Designing a minibinder against an AbrB/MazE/SpoVT family DNA-binding domain-containing protein

Target sequence: MPLTEEVTFKACLQKGNRVQVPKAVRWRFRLESNQVLRVMVCPVDVRMSWETFYGRMDKSGRITIPKLTLSLLQNRARQQTLTGAAMEVTLEPT

Starting binder sequence: DDDDDDPVFTLRIKRPSGKVYRLPLPRFAARGLGPAERRALEARKRRLYAAFFAAIDRLIAADAQ

Computed backbone of the complex, before any changes:
């Protein structure tokens, strides 16, 4: 179902540049695989450094962060990689 | 899986009104469970999250008074 509310959660950046959407969120908002989501993301340690993209959730509830988006986040964090970092993730109504 | 590897314990929900709710989530341990036990845990999680959000919805409705 389309989101009617903005929801924020924390997730670790997994290998393959993916973040897990929690089951509580997927069940509460009835999110479906391949549903288009407007995503805001930043590392927890680098607040106010959000990047926004549109993505689709896979069947396991993961969203892949685009390479360009991740590169911008890595540059702002002054990190060569963000794999394993805690990310703050916001899903916005579209 | 969001209950073993993810440090997510709090949701922030922003209503269209602009009001923000910070909601601590119940946690469940799934480590070492077989497939049938994981299925039973998932059913239990679904029930508890449903009850939790039903209580939250009543709180939100009261705030709108």
């Amino acid at each position: 179902m389309p989101l009617t509310e903005e929801v924020t959660f924390k997730a670790c950046l997994q290998k393959g540049n993916r973040v897990q959407v929690p089951k509580a969120v997927r069940w509460r908002f009835r999110l479906e695989s391949n549903q288009v989501l407007r995503v805001m993301v930043c590392p927890v340690d680098v607040r106010m450094s959000w990047e926004t993209f549109y993505g689709r959730m896979d069947k396991s509830g993961r969203i892949t962060i685009p390479k360009l988006t991740l590169s911008l986040l890595q540059n702002r964090a002054r990190q060569q990689t963000l794999t394993g970092a805690a990310m703050e993730v916001t899903l916005e109504p579209t | 899986d969001d209950d073993d590897d993810d440090p997510v314990f709090t949701l922030r929900i922003k209503r269209p009104s602009g009001k923000v709710y910070r909601l601590p989530l119940p946690r469940f341990a799934a480590r070492g469970l077989g497939p049938a036990e994981r299925r039973a845990l998932e059913a239990r999680k679904r029930r508890l999250y449903a009850a939790f959000f039903a209580a939250i919805d009543r709180l939100i409705a009261a705030d709108a008074q």

All structures and outcomes described here are computed predictions, untested by experiment.

1. Y49E and predicted binding to the target: the direction was sharply downward. In the starting design, Y49 on the binder's helix lay against the target's A24 and W27. With glutamate there, the binder could not be placed on the target with confidence. A short, charged side chain was probably a poor substitute for an aromatic ring on this nonpolar patch. The starting design was kept.

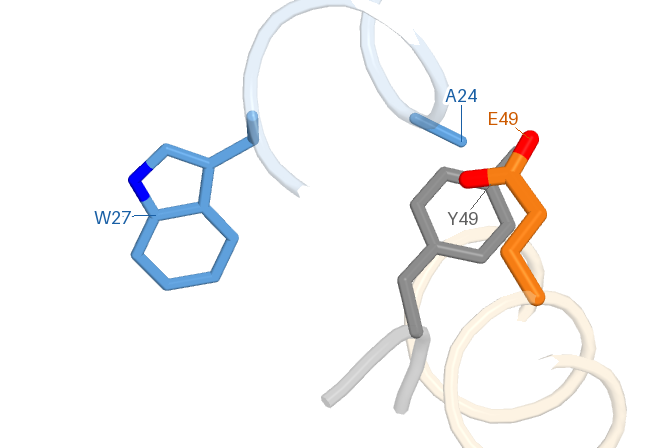
Y49E beside target A24 and W27, with the old side chain in gray, the new one in orange and target residues in blue. These views use one predicted model apiece and draw its polar contacts as dashes; some don't hold up in repeat predictions, and the text doesn't count them.

2. When D1E+R12Q was applied, predicted binding remained about the same. Binder position 1, in a loop, merely traded one set of glancing contacts for another. On the binder's first strand, Q12 kept the backbone hydrogen bonding and packing that R12 had made with the target's T8. Strands pair through their main chains, which may explain the tolerance for glutamine. Neither edit was carried forward.

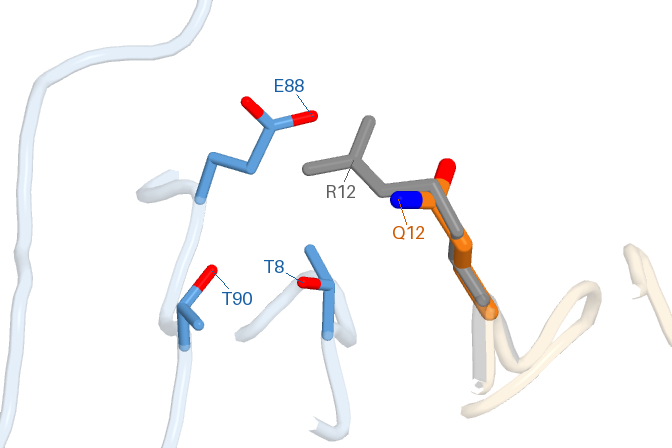
R12Q with target T8, E88 and T90.

3. With P7V+R46L, modelled binding got worse. Binder loop position 7 only grazed the target before and after. On the helix, L46 still met the target's W27, as R46 had, but the binder's E42 and K45 lost that ring while F53 picked it up. The shorter, branched leucine may have disturbed how the helix sat around W27, although the edits were not separated. Both were dropped.

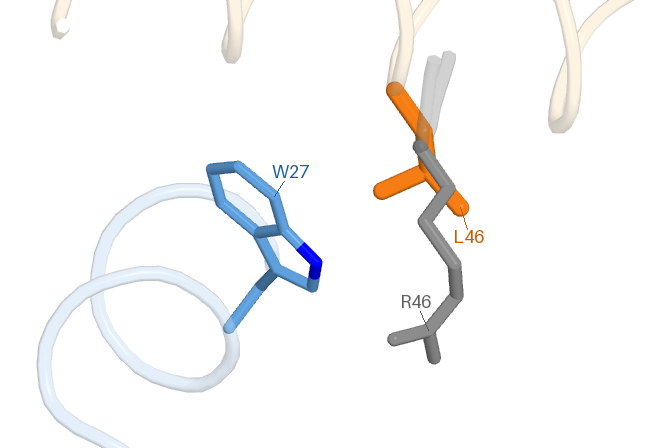
R46L with target W27.

4. The predicted interaction of the R12L+P16Q mutant lost strength against the best design so far. L12 preserved the backbone pairing and packing with the target's T8, and loop residue Q16, like the proline before it, only brushed the target near T4. The binder's D2 even gained a salt bridge to the target's K23. These contacts did not explain the loss, and the mutant was set aside.

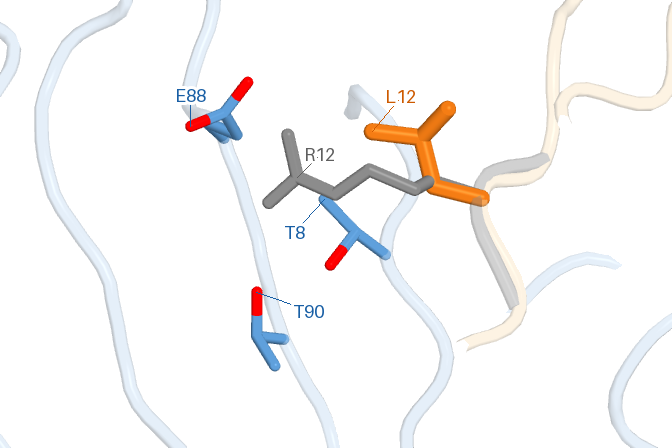
R12L with target T8, E88 and T90.

5. For L11V+E42N, the direction of predicted binding was upward. On the binder's first strand, the smaller V11 kept leucine's contact with the target's V25. On the helix, E42 had formed a salt bridge with the target's K23 and leaned on W27, whereas N42 hydrogen-bonded to K23. Valine generally suits strands, and a compact amide may have fitted well beside K23, but neither edit could be credited alone. This mutant became the best design so far.

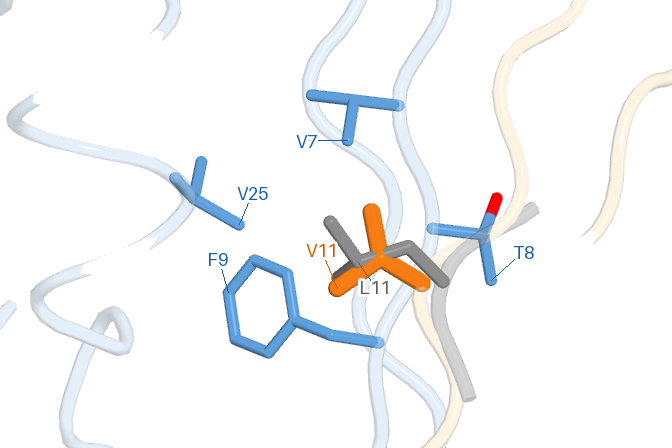
L11V with target V7, T8, F9 and V25.

6. When I13V+F53E was applied, computed binding weakened greatly. The binder's strand residue I13 had rested against the target's E5 and F29, and its helix residue F53 against A24 and R28. The mutant had no reliable bound arrangement. Both edits removed nonpolar surface, and one put a charge in its place, so lost packing at either site was a plausible cause. Both were discarded.

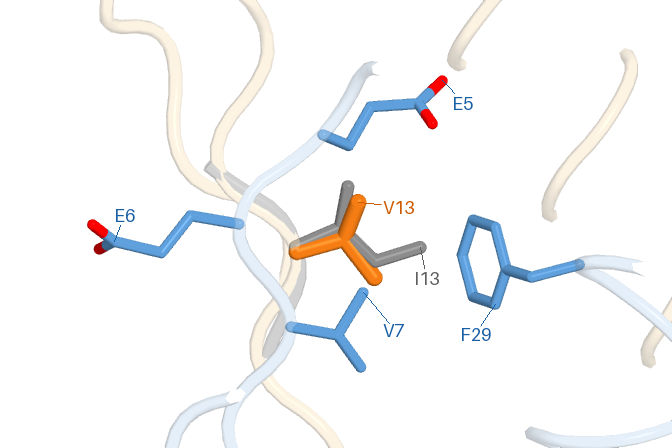
I13V with target E5, E6, V7 and F29.

7. As for K14R, predicted binding stayed about where it was. Both lysine and arginine at this binder strand position lay against the target's E6 and paired with it through the backbone. One long, positive side chain apparently served as well as the other. K14 was retained.

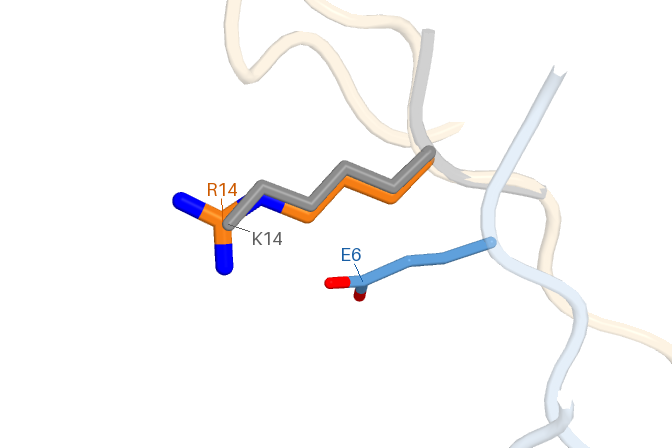
K14R with target E6.

8. The modelled interaction of the D3Q+R46W mutant was far weaker than that of the best design so far. In the binder's opening loop, Q3 gave up the hydrogen bond from D3 to the target's Q14. W46 spread across the target's K23, A24 and W27, where arginine had met only W27. Meanwhile, the binder's N42 lost its hydrogen bond to K23, and K45 lost its contact with W27. The bulky ring may have displaced its helix neighbours, though this mutant alone could not assign the blame. It was not kept.

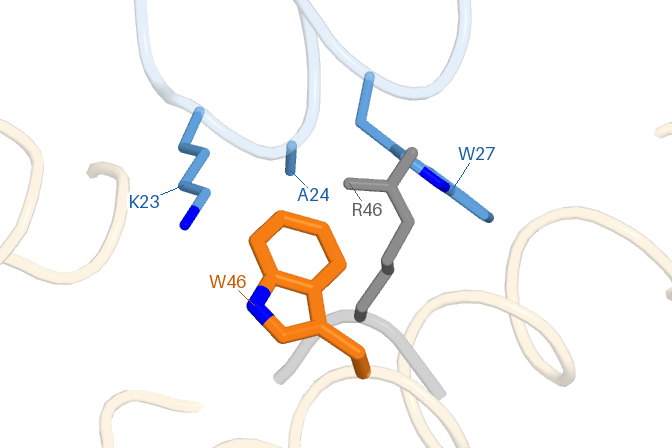
R46W with target K23, A24 and W27.

9. For D3Q+A30E, predicted binding moved upward. Q3 again let go of the target's Q14. Binder loop position 30, previously without any lasting contact, now brought a glutamate just within reach of the target's K23. Attraction between opposite charges may have helped, although A30E was not tested alone. Since D3Q was compatible with a gain here, R46W became the likelier cause of the previous loss. Both D3Q and A30E were carried forward.

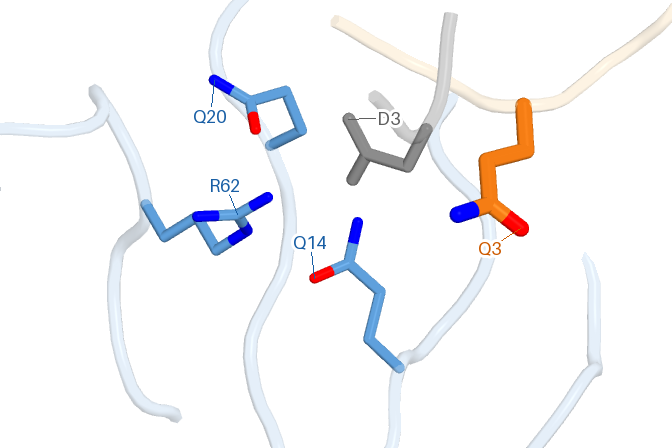
D3Q with target Q14, Q20 and R62.

10. When R12L+F53A was applied, predicted binding weakened sharply. L12 kept its backbone pairing with the target's T8 but lacked the salt bridge that R12 now made with the target's E88. A53 still touched the target's R28 but no longer reached A24. The binder shifted, with its L25 settling on the target's P22 and A24 while its F9 left P22 and N42 lost its bond to K23. Losing either the charge or the ring could have contributed, and both edits were dropped.

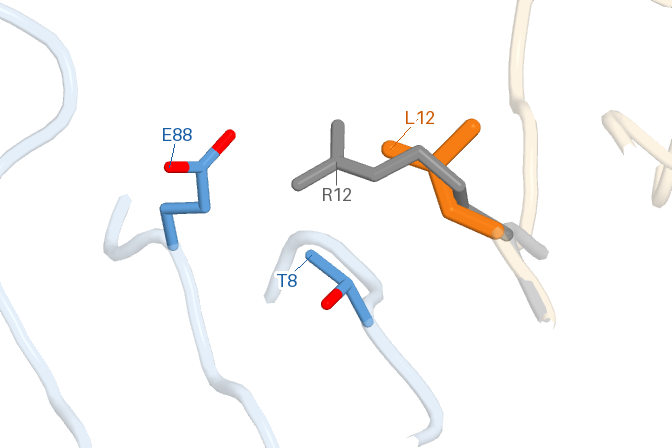
R12L with target T8 and E88.

11. With T10L+K45D, computed binding got worse. Binder strand position 10 stayed at the fringe of the target's T8 and F9. On the helix, K45 had lain against the target's W27 with its positive charge close to that of K23. D45 kept the W27 contact and formed a salt bridge with K23, but the binder's F53 lost the target's A24. The local rearrangement, or T10L, may have cost more than the new charge pair supplied. Neither edit was kept.

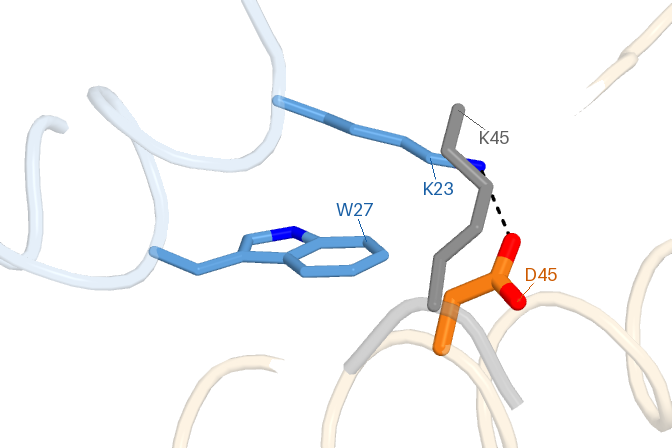
K45D with target K23 and W27.

12. The predicted interaction of the P16E+Y49W mutant lost a great deal of strength against the best design so far. The binder's loop residue P16 had only skimmed the target's T4, whereas Y49 had sat against A24 and W27. No dependable placement emerged for the mutant. Tryptophan may have been too large for the tyrosine's site, though replacing proline could also have loosened the loop. Both edits were discarded.

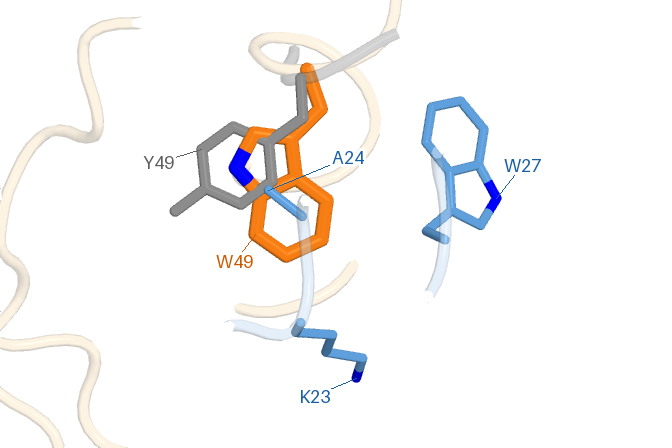
Y49W with target K23, A24 and W27.

13. For D2L+R46V, the direction of modelled binding was steeply downward. Binder loop position 2 lost its faint contact with the target's K10, A11 and C12. V46 still met the target's W27, and the binder's A50 and F53 joined it there, but K45 left the ring and N42 lost its hydrogen bond to the target's K23. The resemblance to the R46L and R46W mutants suggested that arginine helped seat the helix, although it was never replaced alone. The mutant was dropped.

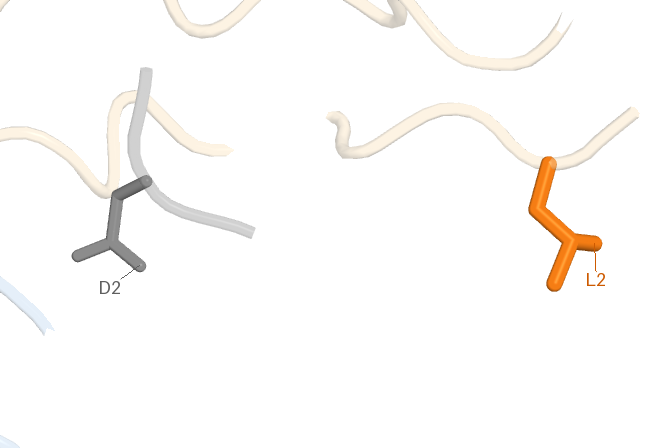
D2L, with the old binder laid onto the new pose and no target residue near enough to draw.

14. When K45M was applied, predicted binding strengthened. M45 on the binder's helix maintained the packing against the target's W27 without placing a positive charge near K23. Methionine probably relieved that repulsion while preserving a long, flexible, nonpolar surface for the ring. Aspartate in mutant 11 had also removed the like charge, but offered no such surface. K45M joined the best design so far.

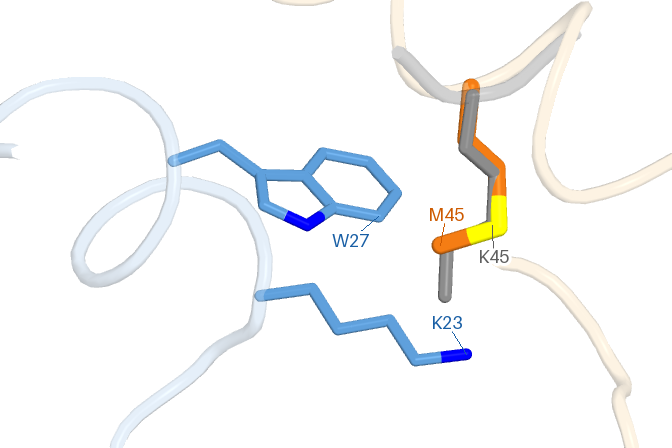
K45M with target K23 and W27.

15. As for K14R+R31E, computed binding stayed roughly where it was. R14 again reproduced lysine's backbone pairing and packing with the target's E6. Binder loop position 31 had no persistent target contact with either side chain, which probably explained why reversing its charge mattered little. Neither edit was adopted.

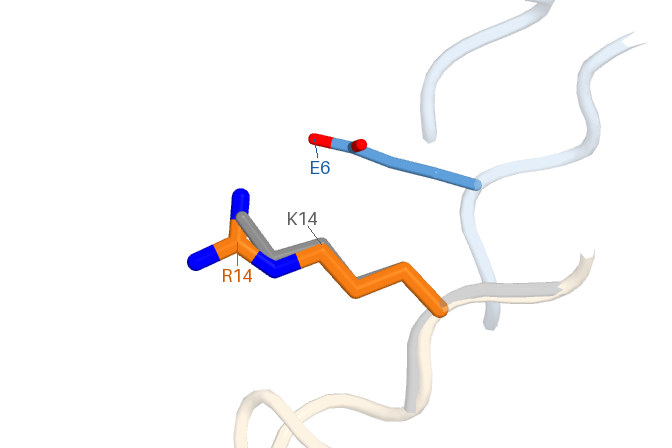
K14R beside target E6.

16. The predicted interaction of the Y49I mutant lost strength against the best design so far. I49 still touched the target's A24 and W27, and the binder's L25 and F28 gained contacts on that target helix. However, the binder's V11 lost the target's V25, and F53 lost A24. Nonpolar character alone seemed insufficient: taken with the glutamate and tryptophan mutants, this suggested that the site suited tyrosine's size and flat shape. Y49 was retained.

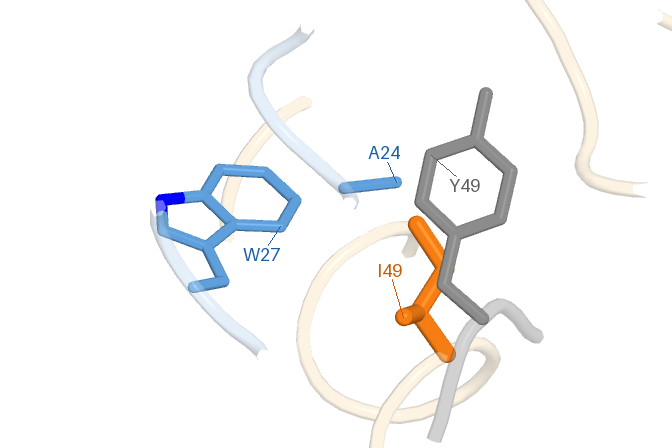
Y49I with target A24 and W27.

The best design overall was mutant 14, which carried D3Q+L11V+A30E+E42N+K45M. It was predicted to bind far better than the starting design, with a confidently modelled interface.

Final binder sequence: DDQDDDPVFTVRIKRPSGKVYRLPLPRFAERGLGPAERRALNARMRRLYAAFFAAIDRLIAADAQ

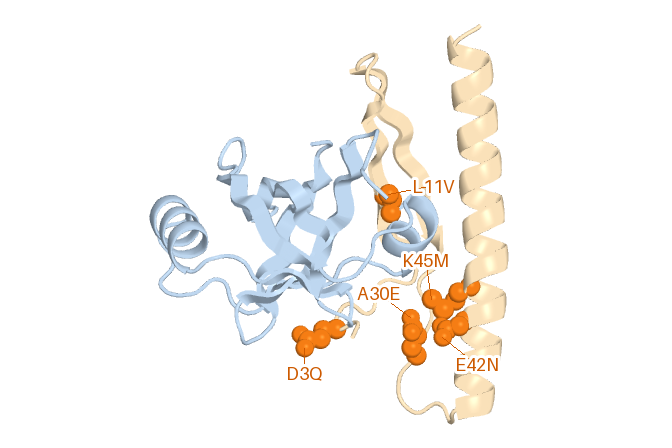
The whole final complex, with the target in pale blue, the binder in pale orange and the side chains that differ from the start as orange spheres.

The predictions favored a binder that held this target with both a strand and a helix. On the strand, the binder's R12 and K14 paired through the backbone with the target's T8 and E6. Glutamine was tolerated at 12 and arginine at 14, whereas both mutants with leucine at 12 fared worse. The nonpolar F9, V11 and I13 covered the target's P22, V25 and F29, respectively, and the positive R12 and R15 formed salt bridges with the target's E88 and E5.

On the helix, the predictions favored surrounding the target's W27 and A24 with a long, uncharged side chain at 45, arginine at 46, tyrosine at 49 and phenylalanine at 53. Polar partners bordered this patch in the final design: the binder's N42 hydrogen-bonded to the target's K23, E30 formed a salt bridge with the same lysine, and D57 paired with the target's R28. The clearest things to avoid were lysine at binder position 45 and the loss of tyrosine at 49. Replacing R46 or F53 was also disfavored, though that evidence came only from paired edits.